# Fitting two helices against a proline-rich phage protein surface

How do you grip a surface built largely from prolines, valines, alanines and threonines? These compact side chains offer no charge to pair with, and proline lacks even a backbone NH to donate. That was the problem posed by this site on a phage protein from Bifidobacterium, where two loops lay alongside stretches of strand.

The target sequence was: MSVFNPPVHPVRTEETLLPLLRGEYPDVSFGSVRNSDDPPRECVLVGDPQGLATPVTQWVRVRLTVIVRRDDGSGDFAAEQHLAADIIRTITMQGCRPPIVSAKLDAGPMRLADGDASPIYCYAVLLMQAAVS

The starting design, a 76-residue minibinder, was: SKEEYIIKILKLQIKLAKIVKKTMSKKTAEKVINLMKIFLNYAASGGGSEEEYKFFYKLFHKLYEKAKEKEKEKNQ

Backbone model:
């Protein structure tokens, strides 16, 4: 029998994290979708519920995409890696605010490219535990 | 106060530890114990606001109520 994931809007973990990150990094564009204006520093956060951890908490994978663009639009991976590491540290140190009870790095940061016209970016996944609604 | 919530949570955790082993699978019980440990580490850091401790109290209270429901079902 499969365990049915409770309905959790992906926006819930993002709603907790985005205000924190926007306050800490006012020069970085944060959102849950790519910004079509191609800002020079950008971080996209998407939360994916993964099922119950306990009867009152659930696992959420939060995928981070960090892009730092040079003037020619190309990705500056050294800057992306530095910014990603800093954002990860901020989330793991300060991001456990209700309803989030824990956060840890699960994968990355790593260099990726989509194979389309997108710049090279730095990608990471955080594993969070959060209260169910 | 946050100290009052901490005491309430610790008392709840003692009750919960006894009942969770009787009412939940081994895997679920281990995850509940880990959740208790997350709170203990958080409280040991000395940080957090009263509102954050109130959140943890509600979380453990809800968990305890769910465990009590399972205990009633098991005793039928």
């Amino acid at each position: 029998m499969s365990v049915f994931n409770p309905p959790v809007h992906p926006v819930r973990t993002e709603e907790t994290l985005l205000p924190l990150l926007r306050g800490e990094y006012p020069d970085v564009s944060f959102g849950s979708v790519r910004n079509s204006d191609d800002p020079p520093r950008e971080c996209v956060l998407v939360g994916d519920p993964q099922g119950l951890a306990t009867p009152v908490t659930q696992w959420v994978r939060v995928r981070l995409t960090v892009i730092v663009r040079r003037d020619d639009g190309s990705g500056d991976f050294a800057a992306e890696q530095h910014l990603a590491a800093d954002i990860i540290r901020t989330i793991t140190m300060q991001g456990c605010r209700p309803p989030i009870v824990s956060a840890k790095l699960d994968a990355g940061p790593m260099r990726l490219a989509d194979g389309d016209a997108s710049p090279i970016y730095c990608y990471a996944v955080l594993l969070m535990q959060a209260a169910v609604s | 106060s946050k100290e009052e919530y901490i005491i309430k949570i610790l008392k709840l955790q003692i009750k919960l530890a006894k009942i969770v082993k009787k009412t939940m699978s081994k895997k679920t019980a281990e995850k509940v114990i880990n959740l208790m440990k997350i709170f203990l580490n958080y409280a040991a850091s000395g940080g957090g606001s009263e509102e954050e401790y109130k959140f943890f109290y509600k979380l453990f209270h809800k968990l305890y109520e769910k465990a009590k429901e399972k205990e009633k079902e098991k005793n039928q």

The binder faced the site with its second and third helices, and a script chose the replacements made in it. All the structures and binding outcomes here came from computation, and none was measured.

## The two target loops and their neighbouring strands

The first design carried F55Y, and the modelled interface deteriorated sharply. The binder's Phe55, on helix 3, had rested against the target's Pro98, Pro99, Val101 and Ala131. Tyrosine kept the prolines and the alanine but lost Val101. It adds only a hydroxyl, so a likely explanation was that this nonpolar patch had neither room nor a partner for that group.

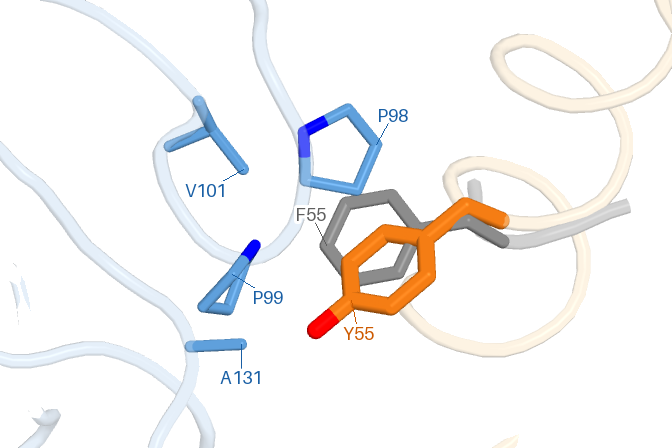
F55Y beside target Pro98, Pro99, Val101 and Ala131, with the old side chain gray, the new one orange and the target's residues blue. Throughout, dashed lines are the polar contacts of just the one model drawn; the text goes by what most predictions agree on, which may be fewer bonds.

With L35I/K62L, the interface also deteriorated badly against the starting design. The binder's Leu35, on helix 2, had touched target Thr54 and Thr57, while its Lys62, on helix 3, had touched target Val56. No reliable binding arrangement emerged, so there were no new contacts to show which replacement mattered.

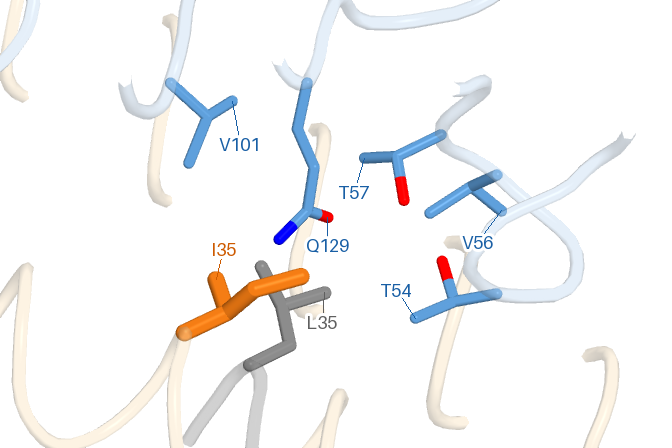
L35I with target Thr54, Val56, Thr57, Val101 and Gln129.

V32I/K58R left the modelled interface essentially unchanged. On helix 2, the larger Ile32 kept valine's contact with target Thr54 and also reached Pro55. Binder position 58 made no lasting contact as either lysine or arginine. The extra reach brought no evident benefit, and the starting design remained the best design so far.

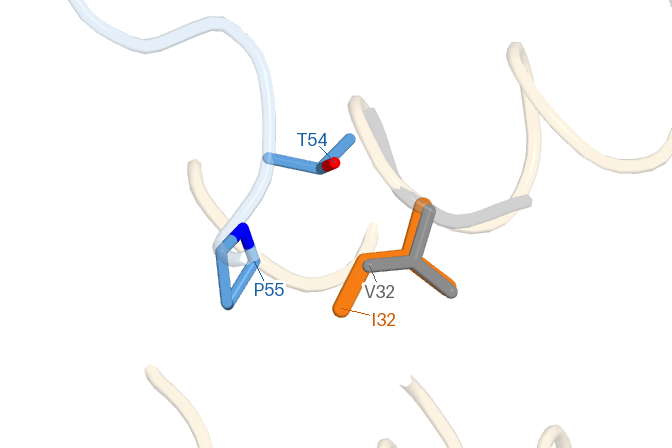
V32I next to target Thr54 and Pro55.

## Around target Pro55 and Val56

Next came M24R/L59F, and a severe deterioration. Met24, in a binder loop, had lain against target Pro55, and Leu59, on helix 3, against target Val56 and Thr57. A new charge or a bulky ring might have disrupted that fit, but the binder could not be placed with confidence, and the cause stayed open.

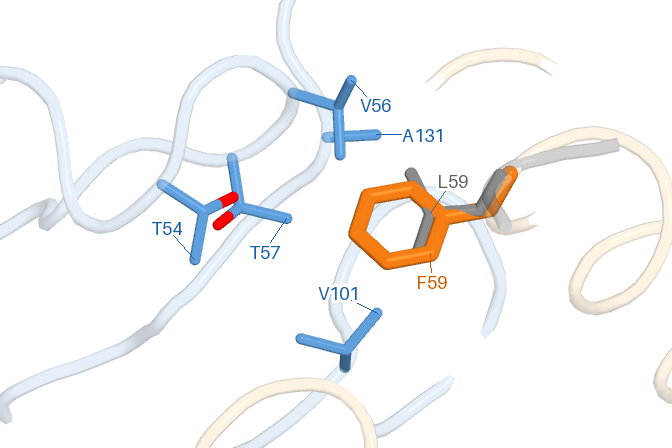
L59F, laid onto the earlier design's pose, among target Thr54, Val56, Thr57, Val101 and Ala131.

The modelled interface deteriorated under K31P/L63V. The binder's Lys31 had leaned on target Ala53, whereas proline only grazed Ala53 and Thr54. Its Leu63 had spanned target Pro55 and Val56, whereas valine reached only Val56. The binder's Met24, Thr28 and Lys62 also lost their hold on that loop. Proline may have distorted helix 2, although this design could not separate the two replacements.

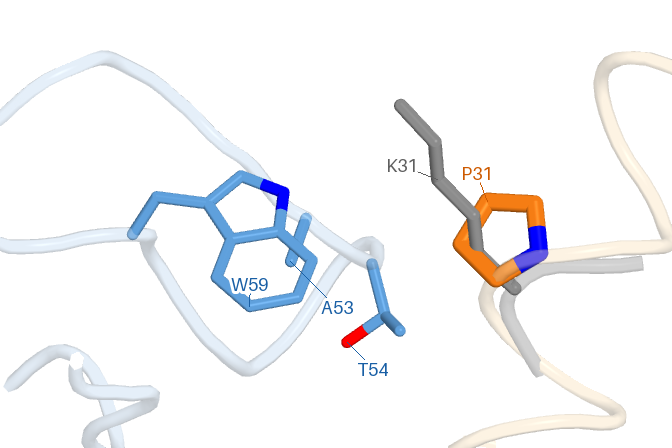
K31P near target Ala53, Thr54 and Trp59.

Then L63V was tried alone, and the interface deteriorated steeply relative to the start. Again target Val56 stayed in contact and Pro55 did not. That loss need not have been the cause, since valine also branches close to the backbone and sits less comfortably in a helix. The contacts did not explain why it fared worse alone than with K31P.

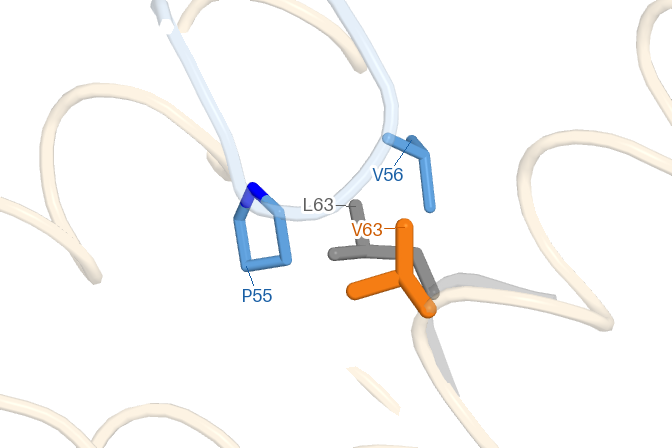
L63V beside target Pro55 and Val56.

E52D/K66S made the modelled interface deteriorate as well. Both replacements shortened side chains on helix 3. Asp52 still met target Pro98, as glutamate had, but Ser66 merely brushed target Pro55, where lysine had covered Pro55 and Val56. The binder's Thr28 and Lys62 lost their contacts too. Lysine's long hydrocarbon stem can serve as a packing surface, which serine may have been too short to supply.

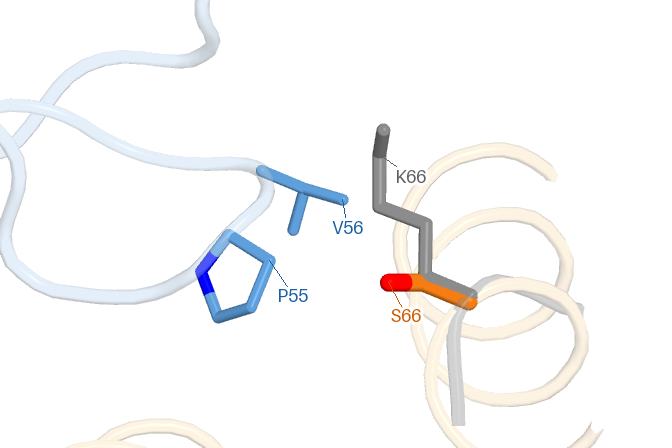
K66S alongside target Pro55 and Val56.

## Helix 2 and the stretch from target Ala53

For K31Y/L35S, the result was a deterioration. The binder's Tyr31 kept target Ala53 and added Trp59, while its Ser35 traded packing on target Thr54 and Thr57 for a hydrogen bond to Gln129. Elsewhere, binder Thr28 shifted from target Pro55 to Thr54, binder Phe56 gained target Pro98, and binder Phe55 lost target Val101. The new interactions apparently did not repay the packing given up.

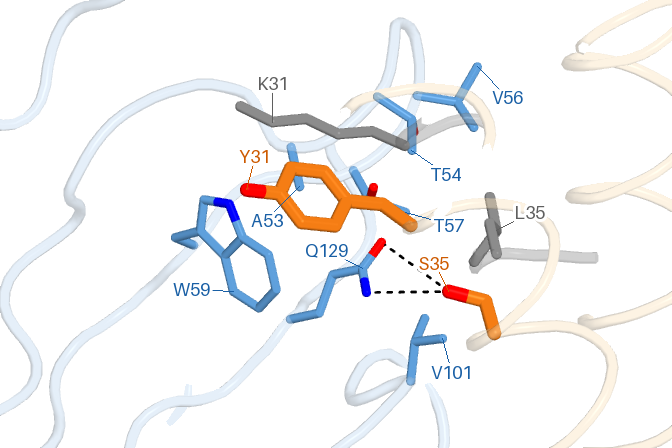
K31Y/L35S with target residues including Ala53, Thr54, Thr57, Trp59 and Gln129.

With T28I/K31N, the modelled interface improved. On helix 2, Ile28 met target Pro55 as threonine had, but with a wholly nonpolar side chain. Asn31 stayed against target Ala53 and added a hydrogen bond to its backbone, a useful handle on a residue whose side chain is only a methyl group. Either replacement could have helped, despite a weakened contact between binder Leu35 and target Thr57. Both were carried forward in the best design so far.

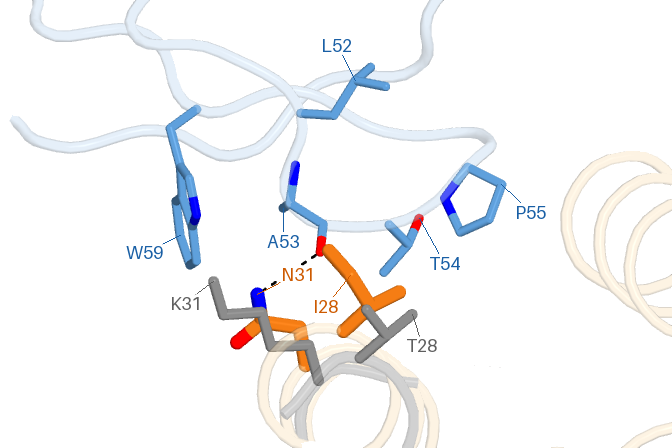
T28I/K31N facing target Leu52, Ala53, Thr54, Pro55 and Trp59.

Adding V32I/L35E to that design caused the interface to deteriorate. Binder Ile32 again reached target Pro55 as well as Thr54. The binder's Leu35 had by now only skimmed the surface, and glutamate there formed hydrogen bonds to target Thr54, Thr57 and Gln129, while binder Phe56 lost target Val101. Why might those bonds not pay? Taking a carboxylate out of water is costly, and neutral partners may not have covered the cost.

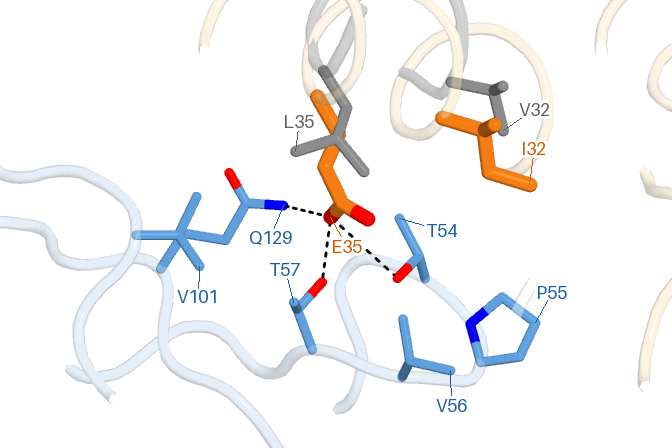
V32I/L35E with target residues including Thr54, Pro55, Thr57 and Gln129.

## From target Cys96 across the binding face

The single replacement E52Q improved the modelled interface. On helix 3, Gln52 kept glutamate's contact with target Pro98 and gained a hydrogen bond to the backbone of target Cys96. The two side chains are nearly the same size, but the amide can donate to a backbone carbonyl and the carboxylate cannot. That ability, perhaps helped by removing the charge, plausibly explained the gain. E52Q joined the best design so far.

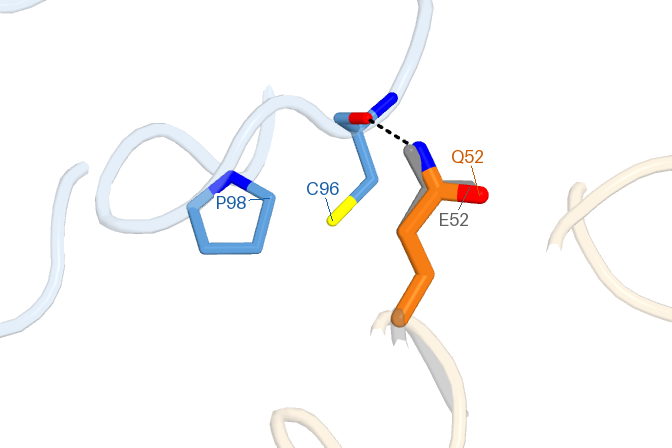
E52Q beside target Cys96 and Pro98.

N31S/L59D followed, and the interface deteriorated drastically. Binder Asn31 had bonded to the backbone of target Ala53, and binder Leu59 had covered target Val56 and Thr57. Serine shortened the first side chain, and aspartate put a charge where the second had offered hydrocarbon. Either could have hurt, but the prediction gave no dependable pose to inspect.

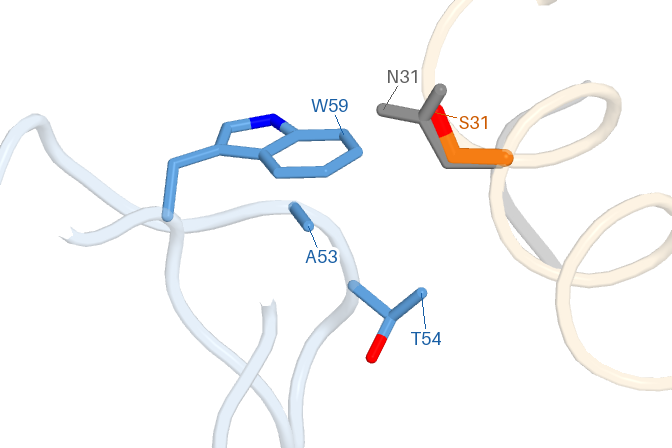
N31S, superimposed on the earlier design's pose, near target Ala53, Thr54 and Trp59.

V32H/I38Q also brought a large deterioration. On helix 2, His32 scarcely reached target Thr54, against which valine had packed, while Gln38 kept isoleucine's contact with target Ser102. Binder Leu35 gained target Val101, but binder Ile28 left target Pro55, and the bond from binder Gln52 to target Cys96 disappeared. Losses at both loops suggested that these more polar side chains had shifted how the binder sat.

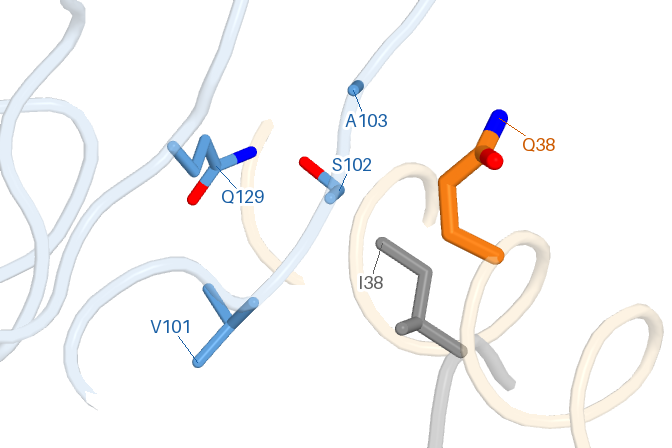
I38Q with target Val101, Ser102, Ala103 and Gln129.

Under V32I/G47N, the modelled interface held about level. Binder Ile32 touched target Thr54 just as valine had, and position 47, in a binder loop, had no persistent contact before or after. Neither replacement was kept.

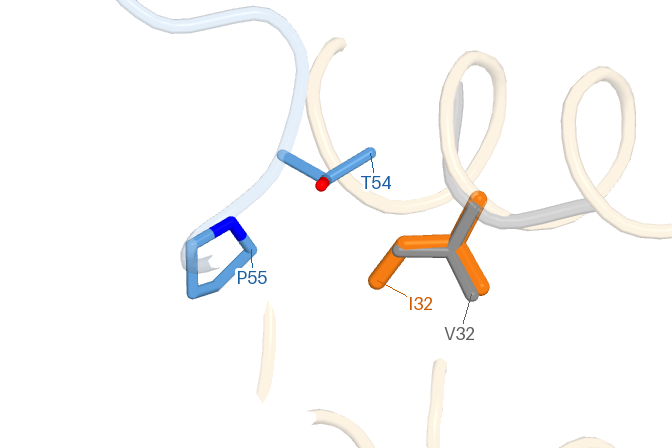
V32I shown with target Thr54 and Pro55.

## Target Val101 and the flanking loops

F55Y was tried again, now on the best design so far, and the interface deteriorated heavily. Binder Phe55 had contacted target Cys96, Pro98, Pro99, Val101 and Ala131, and tyrosine lost both Cys96 and Val101. The same outcome in two backgrounds strengthened the inference that this patch suited a ring without a hydroxyl.

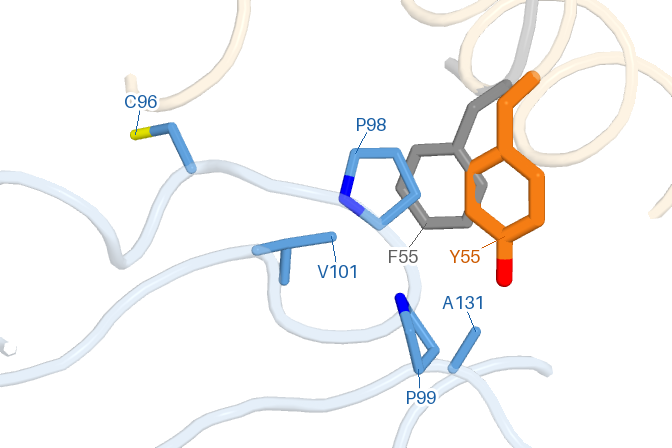
F55Y among target Cys96, Pro98, Pro99, Val101 and Ala131.

Y42L/L63A improved the modelled interface, and both replacements were carried forward. On helix 2, Leu42 took over tyrosine's contact with target Cys96. On helix 3, Ala63 kept target Val56 and gave up Pro55. The binder's Leu35 and Ile38 now packed against target Val101, which its Phe56 left, and its Gln52 reached target Arg97.

Smaller side chains may have let the helices settle differently. Valine at binder position 63 had lost the same Pro55 contact, so alanine's better fit to a helix might have made the difference, or Y42L might have outweighed a cost. Neither replacement was tested alone.

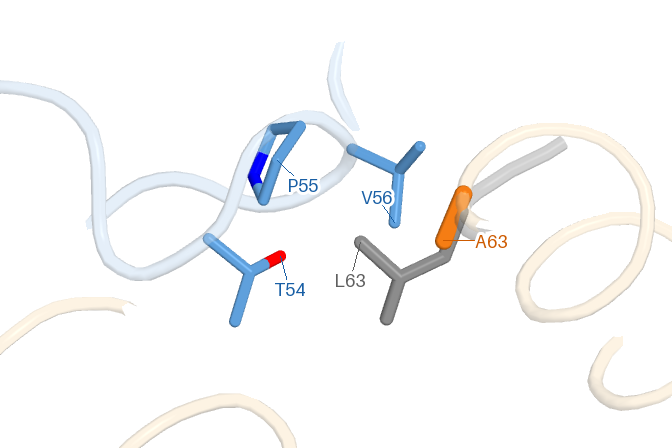
L63A near target Thr54, Pro55 and Val56.

With L35W/E51N, the interface deteriorated greatly. Binder Leu35 had rested on target Val101, and binder Glu51 on target Pro98. Tryptophan may have been too bulky, or asparagine too short, but without a trustworthy pose neither idea could be checked.

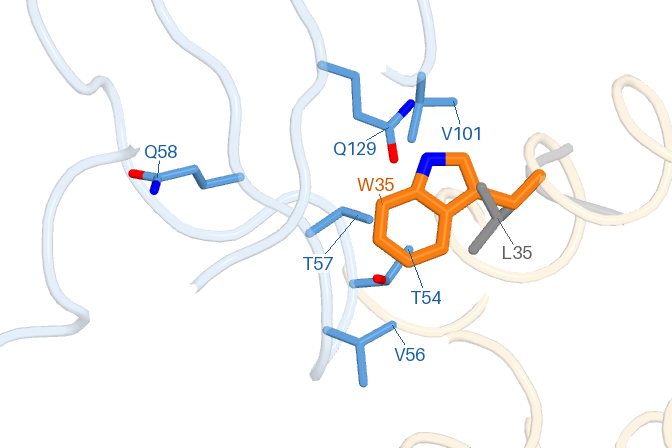
L35W, laid onto the earlier design's pose, with target residues including Thr54, Thr57, Val101 and Gln129.

## The whole interface

The best design overall combined T28I/K31N/Y42L/E52Q/L63A. Its modelled interface had improved greatly over the start and was predicted with confidence.

Its sequence was: SKEEYIIKILKLQIKLAKIVKKTMSKKIAENVINLMKIFLNLAASGGGSEEQYKFFYKLFHKAYEKAKEKEKEKNQ

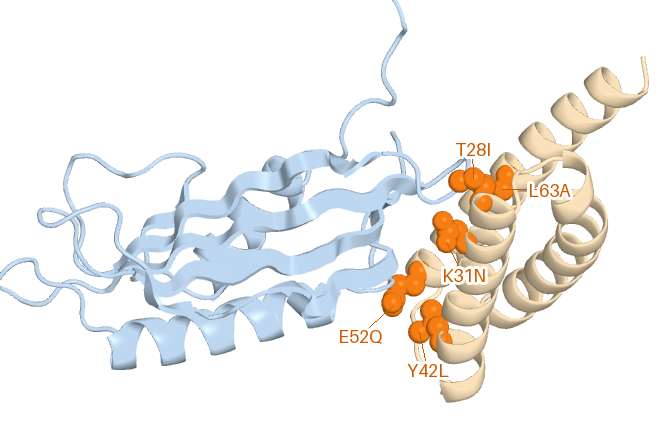
The final complex, with the target pale blue, the binder pale orange and the side chains that differ from the start as orange spheres.

So what did this target want? The predictions favored phenylalanine at binder position 55, against target Pro98, Pro99 and Val101. They favored aliphatic side chains across the rest of the binder's face, at Ile28, Val32, Leu35, Ile38, Leu42 and Leu59, with its Met24, Lys62 and Lys66 lying along target Pro55 or Val56. Alanine suited binder position 63, at least alongside Leu42. For polar contacts, they favored neutral amides, the binder's Asn31 and Gln52, each bonding to the backbone of a target loop.

The clearest things to avoid, in these predictions, were tyrosine at binder position 55 and valine at 63. Paired replacements argued less directly against proline at 31, histidine at 32, serine at 66, and the substitutes tried for leucine at 35 and 59. Extra hydrogen bonds were no guarantee of predicted gain: the favored ones reached the target's backbone while leaving the nonpolar packing largely in place.